The target was GDP-mannose 4,6-dehydratase from an uncultured Desulfovibrio species; the sequence used may represent only one domain.

Target sequence: MTHTLLVTGGAGFIGSAVVREVLAASAWRVVNVDKLTYSGNPASLTDVADSPRYHFIQADIADAAAMRAAFEIFEPDAVMHLAAESHVDRSIDSPAAFLETNVRGTFILLEEARRYWKSLLATAPAKARDFRFHHISTDEVFGDLPLDRPELRF

Starting binder, a 63-residue minibinder: NNRPRISRREMAVIRALQRMQARRIRDQIRATSDRGKRRRLREQLADLNAIFDDKLDAYEAQQ

Co-folded model of the target and the binder:
Amino acid sequence: MTHTLLVTGGAGFIGSAVVREVLAASAWRVVNVDKLTYSGNPASLTDVADSPRYHFIQADIADAAAMRAAFEIFEPDAVMHLAAESHVDRSIDSPAAFLETNVRGTFILLEEARRYWKSLLATAPAKARDFRFHHISTDEVFGDLPLDRPELRF
Amino acid sequence: NNRPRISRREMAVIRALQRMQARRIRDQIRATSDRGKRRRLREQLADLNAIFDDKLDAYEAQQ
């Protein structure tokens, strides 16, 4: 029985470290969902991206249909949502627009995770009880916003 | 009824995701001469396809 971690933003600086650590320290499968809004696979993942337990799914978290498909196919035991890249120009010039973009994607991801969790209540209650959604803000790394480490139980 | 019904559109999205990711892995296999890396990528592709095919077969049986 293979546990699965779904990671969003796993190609970023912090996300790649998480992916590498989970693959090295556990038997978990990692599904990395990323839109690839920056070019290619980052060098930080080249050493682990060929792992049989690693899967990359190119999708935008704001695409509810794609996210629903990812949850239905991979049935993750946990989600780790790493905020997308922080754009310094956005933070300085239009903090509200930056937050709206990230909030909308996070909202859609949360709604699809909740829909998936409700389906687990019917089909796998123990898995539903243990399901975790963990949101890590890139602001912890860049210092623009307060540290935020919410862990959601649905 | 505890069985989720899946729409034709949702099935099409799932199939498109499978085809896209399988093609990416096959391209990586063709691009490497490292036998160990190629073997690991073939295992990754097999795991991807097994996961998708199991779900697609179950959903098609419900249609």

The target's site combined a helical face (A65, R68, A69, E72, I73, F74), strand residues (R29 and Y54 to Q58) and loop residues (A49 to P52, E75). The binder met it with two helices. All structures and outcomes here were computed, with each candidate judged by its predicted interface rather than by experiment.

## Candidate 1: R24→E + L48→H

Predicted affinity fell sharply with R24→E + L48→H. In the parent sequence, the best design so far, R24 lay against target F56 and L48 against target H55. The candidate could not be placed reliably. Reversing a charge and making a nonpolar contact polar could each have contributed.

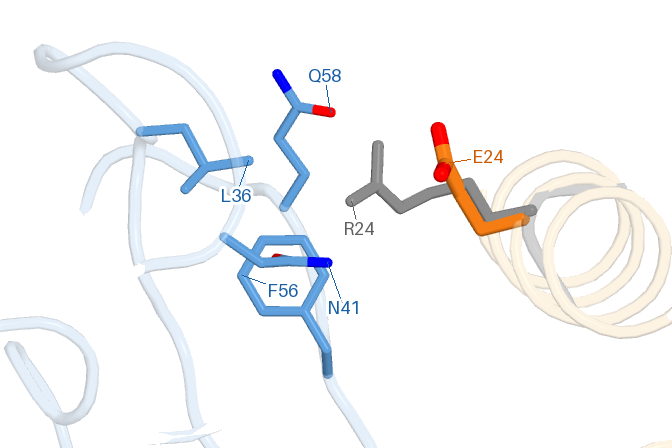
R24→E overlaid on the parent pose near target L36, F56 and Q58, with the old side chain gray, the new one orange and target residues blue. The close-ups each come from a single predicted structure, whose polar contacts are dashed; some don't hold up in repeat predictions, and the text doesn't count them.

## Candidate 2: R40→Y + I51→L

R40→Y + I51→L underperformed badly in silico. Binder R40 had formed a salt bridge with target D50, which tyrosine cannot do, while I51 had rested on target R29, I73 and F74. No trustworthy complex emerged, and this candidate alone could not separate the two mutations.

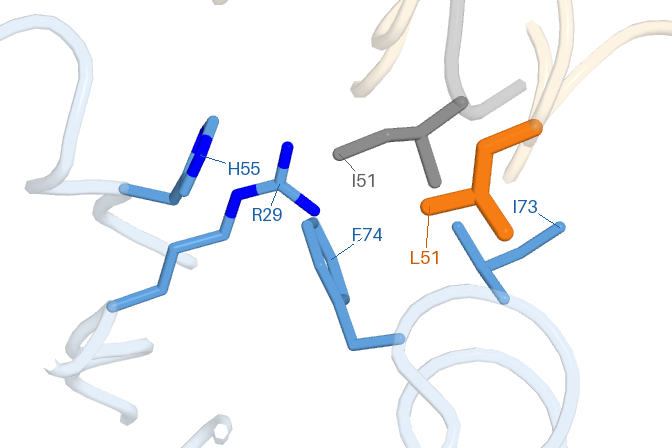
I51→L beside target R29, H55, I73 and F74.

## Candidate 3: E43→N + Y59→F

The pair E43→N + Y59→F was predicted to be harmless but was not retained. N43 lost glutamate's contact with target P52, and F59 grazed target E72. Elsewhere, binder Q21 gained a hydrogen bond to the target Q58 backbone, while binder D47 lost its salt bridge to target R29. These small shifts may have balanced out.

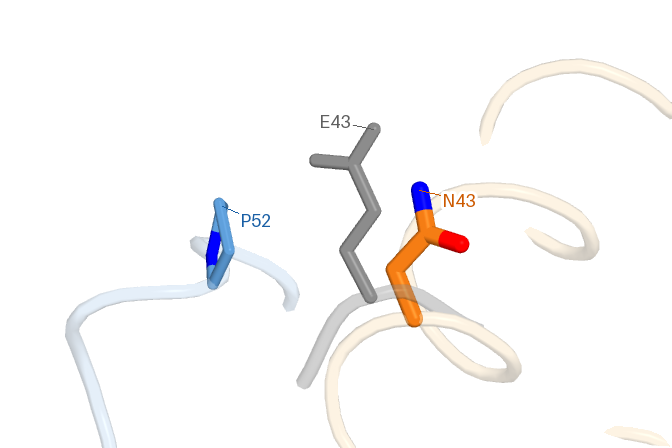
E43→N beside target P52.

## Candidate 4: Q18→R + I51→L

With Q18→R + I51→L, predicted affinity rose sharply, and this became the parent sequence. R18 brushed target I73, where glutamine had made no steady contact. L51 stayed against target R29 and F74 but left I73. In helix 1, binder I14 gained target E72, and L17 gained target A69 and A70, while binder L48, F52 and K55 each lost some packing.

Better seating of helix 1 may explain the gain, though neither mutation was isolated. Since leucine was acceptable here, R40→Y became the likelier liability in candidate 2.

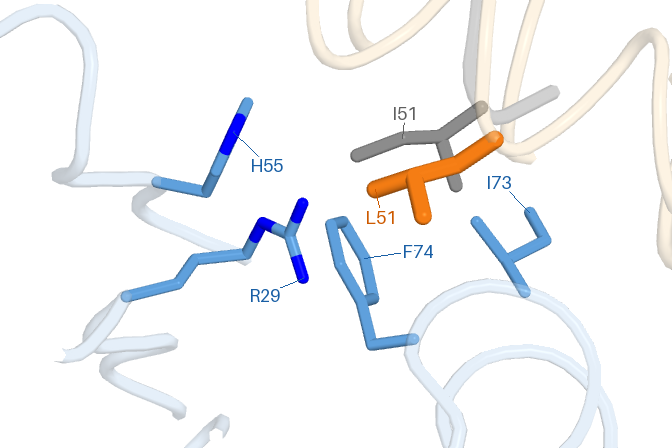
I51→L among target R29, H55, I73 and F74.

## Candidate 5: E43→D + L51→E

E43→D + L51→E ranked far lower and yielded no dependable binding mode. Binder position 43 had already tolerated losing its contact with target P52, so suspicion fell on L51→E. It would put a carboxylate beside target F74, a cost that nearby R29 might not repay.

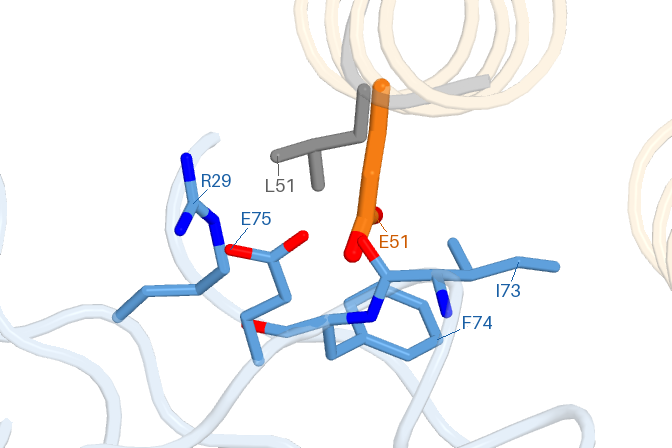
L51→E overlaid on the parent pose near target R29, I73, F74 and E75.

## Candidate 6: K37→E + E43→A

K37→E + E43→A was expected to hurt severely. The model could no longer settle on a complex. Binder K37 had lain against target D50, so glutamate there would probably be repelled. Alanine might also have given up E43's contact with target P52.

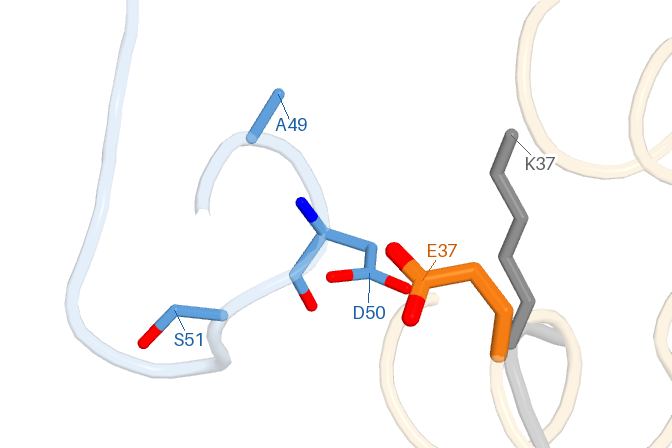
K37→E overlaid on the parent pose near target A49, D50 and S51.

## Candidate 7: P4→H + K55→L

A large drop in predicted affinity followed P4→H + K55→L, leaving the placement uncertain. Binder K55 had formed salt bridges with target E72 and E75 and a hydrogen bond to the E72 backbone, none of which a leucine side chain can supply. Replacing P4, which touched target S119, may also have loosened the binder's N-terminal loop.

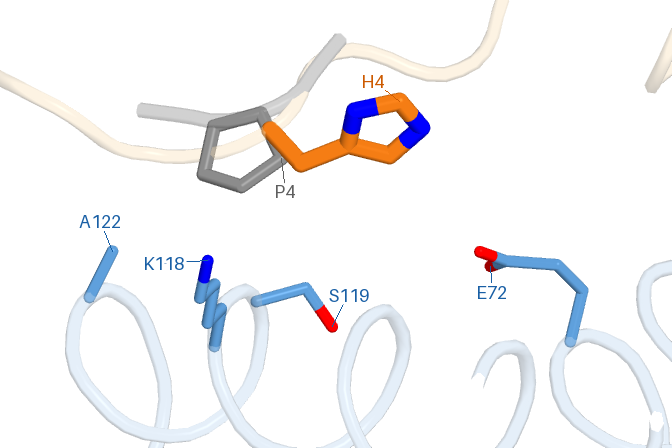
P4→H overlaid on the parent pose near target E72, K118, S119 and A122.

## Candidate 8: L17→F + Q21→R

L17→F + Q21→R was predicted to be very harmful. Binder L17 had fitted among target I57, A69, A70 and I73, while Q21 touched target I57 and hydrogen-bonded to the F56 backbone. No reliable structure was obtained, but larger side chains, one of them charged, may have crowded this nonpolar patch.

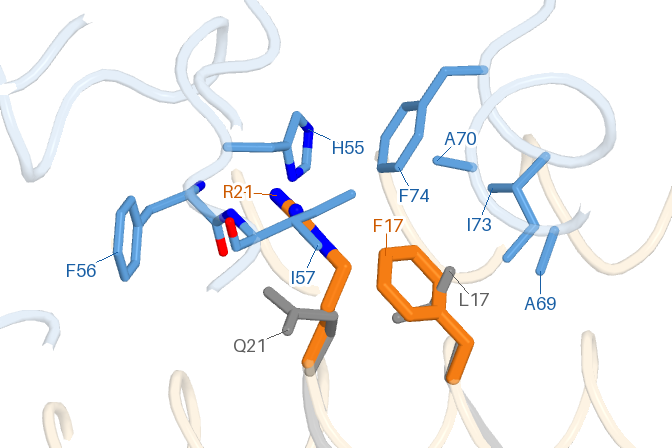
L17→F + Q21→R overlaid on the parent pose near target F56, I57, A69, A70 and I73.

## Candidate 9: I14→Y + L48→R

The candidate carrying I14→Y + L48→R ranked far below the parent sequence and lacked a credible pose. Binder I14 had nestled against target A69, E72 and I73, where tyrosine may have been too bulky. Arginine at 48 would bring charge near target H55, I73 and F74, which leucine had only skimmed.

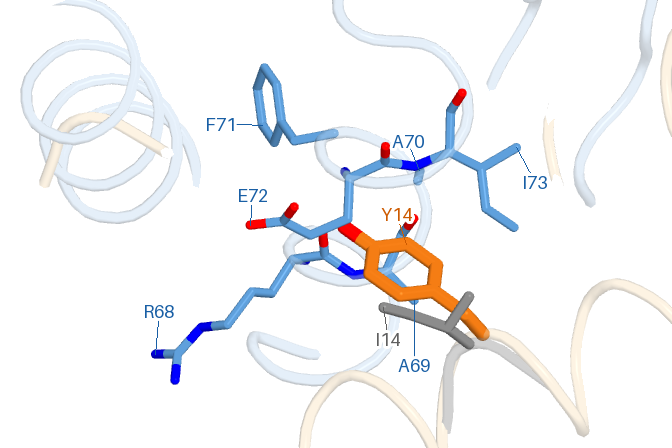
I14→Y overlaid on the parent pose near target A69, E72 and I73.

## Candidate 10: I14→L + N49→D

I14→L + N49→D left predicted affinity essentially unchanged, and the parent sequence was kept. Leucine preserved isoleucine's contacts with target A69, E72 and I73, as expected for a side chain of similar size and character. Binder position 49 made no lasting target contact as either residue.

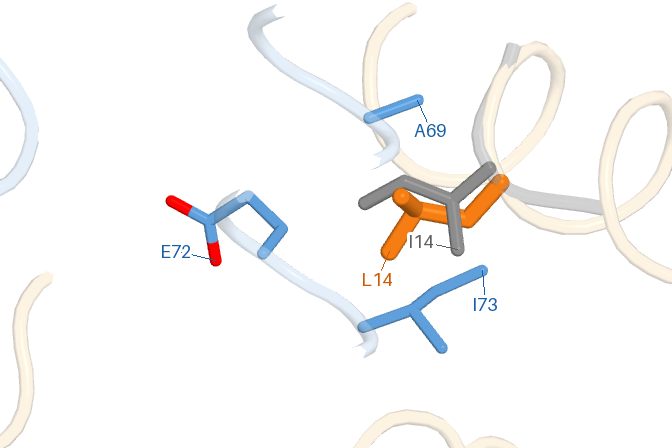
I14→L beside target A69, E72 and I73.

## Candidate 11: E10→D + L41→Q

E10→D + L41→Q underperformed in silico. The shorter D10 kept the salt bridge to target R68 but no longer lay against it. Q41 only grazed target D50, where leucine had packed, and binder Q44 lost its packing with target Y54. Charge pairing survived, so reduced surface contact was the likelier cost.

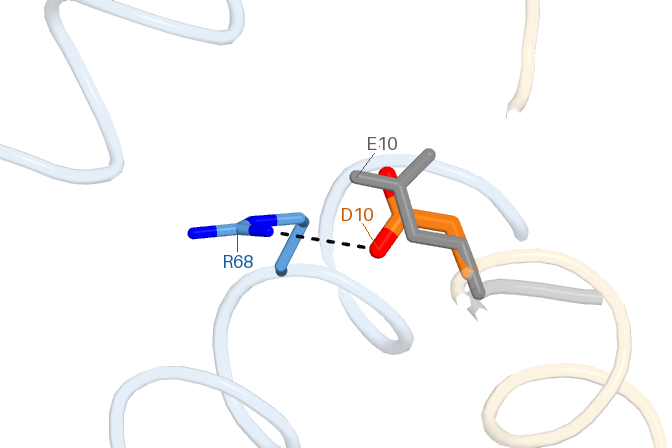
E10→D beside target R68.

## Candidate 12: Q28→L + Q44→L

Predicted affinity fell steeply for Q28→L + Q44→L, with no clear docking arrangement. Binder Q28 had no stable target partner, but Q44 had hydrogen-bonded to the backbone of target A49, S51 and Y54. Leucine lacks the necessary amide and would probably leave those backbone groups unsatisfied.

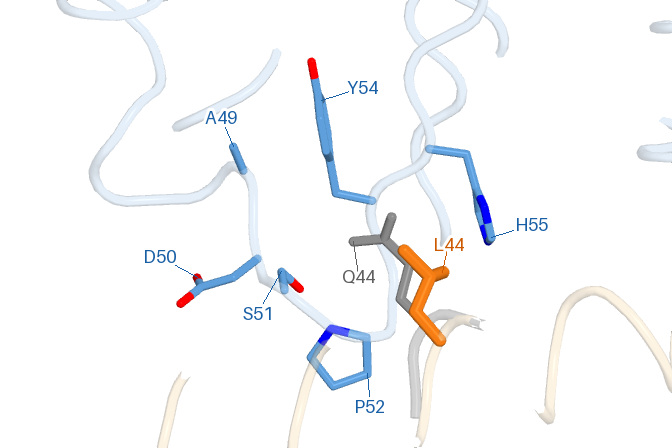
Q44→L overlaid on the parent pose near target A49, S51, P52 and Y54.

## Candidate 13: I14→L + Q21→M

I14→L + Q21→M outperformed the parent sequence in silico and replaced it. L14 again touched target A69, E72 and I73. M21 gave up glutamine's hydrogen bond to the target F56 backbone, kept I57 and reached F74. Elsewhere, binder R3 gained a salt bridge to target E75, and binder L48 and F52 regained packing, while E10 and L17 lost some.

Because I14→L had appeared neutral in candidate 10, methionine was the likelier contributor, its flexible nonpolar chain suiting this patch.

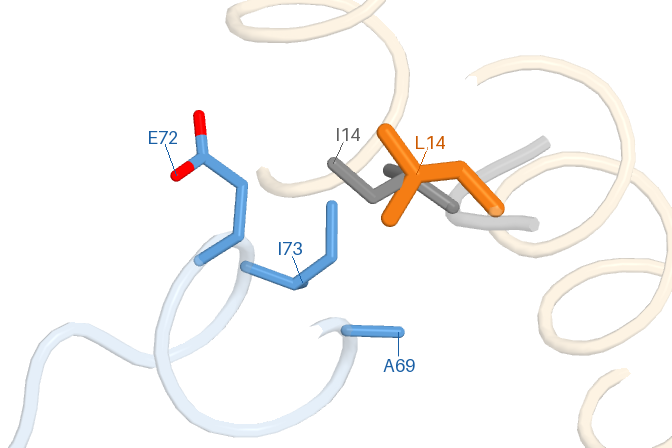
I14→L against target A69, E72 and I73.

## Candidate 14: E43→R + L51→N

E43→R + L51→N ranked much lower. The binder adopted a different pose, in which neither new residue held a target contact. E43 had touched target P52, and L51 target R29 and F74. As with glutamate earlier, a polar side chain at 51 may have removed a hydrophobic anchor.

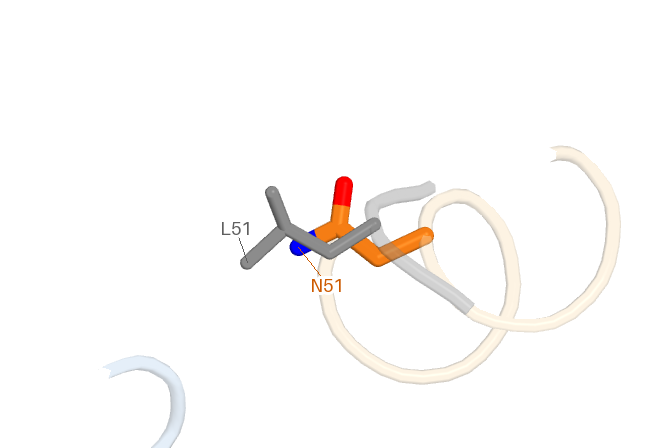
L51→N with the old binder overlaid on the new pose, and no target residue near enough to draw.

## Candidate 15: F52→M + Y59→H

F52→M + Y59→H was expected to hurt. M52 still touched target I73, but H59 lost the hydrogen bond and packing that tyrosine had by now established with target E72. Binder L48 also slipped from target H55. Histidine's shorter reach may have mattered, although the loss of the ring at 52 could not be excluded.

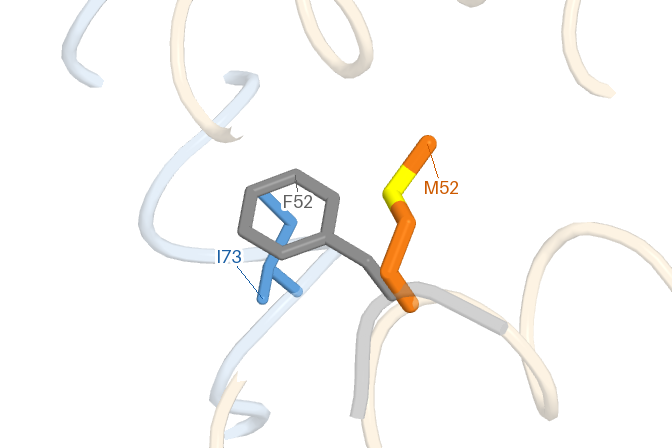
F52→M beside target I73.

## Candidate 16: R40→E + L51→Y

For R40→E + L51→Y, predicted affinity fell heavily and no convincing complex formed. Glutamate would replace binder R40's salt bridge to target D50 with repulsion, and tyrosine may have overfilled the space beside target R29 and F74. Either could have sufficed.

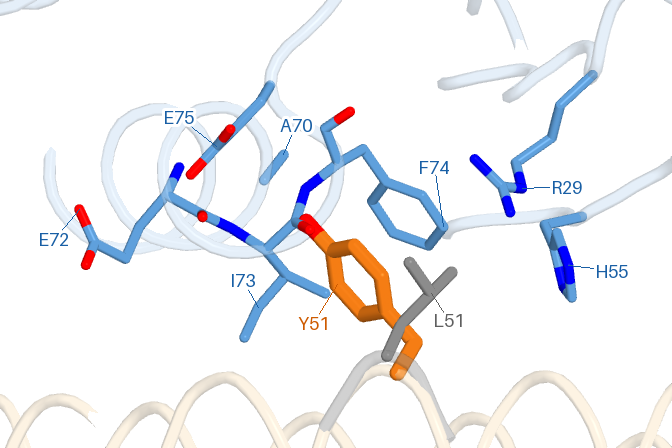
L51→Y overlaid on the parent pose near target R29, H55, I73 and F74.

## Candidate 17: S7→T + L14→Q

S7→T + L14→Q was predicted to be strongly harmful, and the binder's position became uncertain. Binder S7 had made no consistent target contact, which pointed to L14→Q. A polar amide probably suited target A69 and I73 less well than leucine or isoleucine.

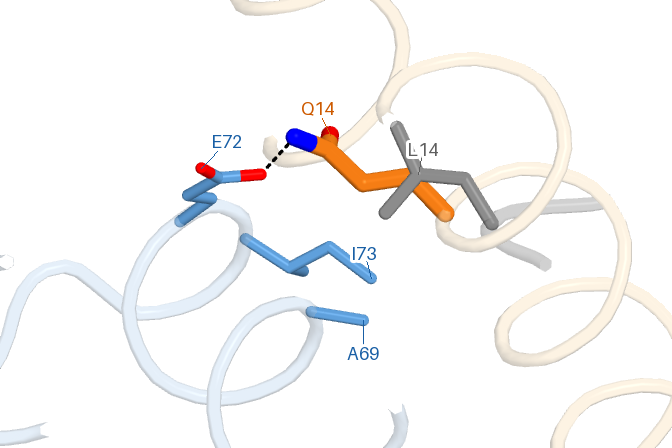
L14→Q beside target A69, E72 and I73.

## The final design

Candidate 13 was the best overall. It carried I14→L + Q18→R + Q21→M + I51→L, ranked far higher than the starting binder and had a confidently predicted interface.

Final sequence: NNRPRISRREMAVLRALRRMMARRIRDQIRATSDRGKRRRLREQLADLNALFDDKLDAYEAQQ

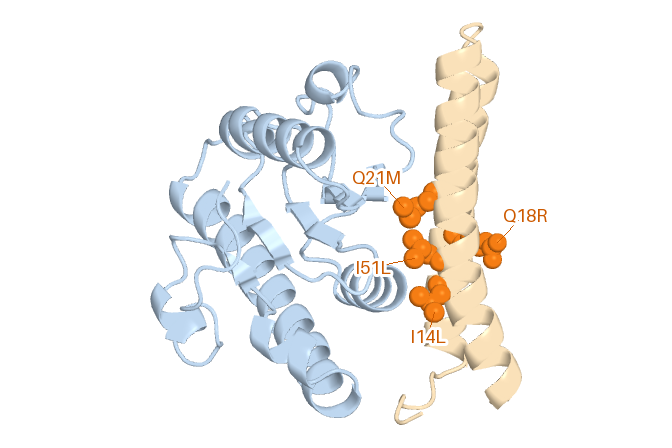
The final complex, with the target pale blue, the binder pale orange and side chains that differ from the start as orange spheres.

## What the target wants

The predictions favored medium-sized nonpolar side chains over the target's I57, A69, I73 and F74 patch: leucine or isoleucine at binder position 14, leucine at 17 and 51, and methionine at 21, supported by L48 and F52. Candidates with aromatic residues at 14, 17 or 51, or polar ones at 14, 48 or 51, ranked far lower.

Around this core, the models favored complementary polar groups. Binder K37 and R40 faced target D50, binder R3 and K55 met the target's acidic E72 and E75 region, and binder E10 and D47 paired with target R68 and R29, respectively. Binder Q44 supplied an amide for the target backbone, and Y59 a hydrogen bond to target E72.

Because mutations came in pairs, these preferences remained inferences. On that basis, the predictions favored avoiding acidic residues opposite target D50, nonpolar replacements for binder Q44 or K55, and added bulk or charge in the hydrophobic core.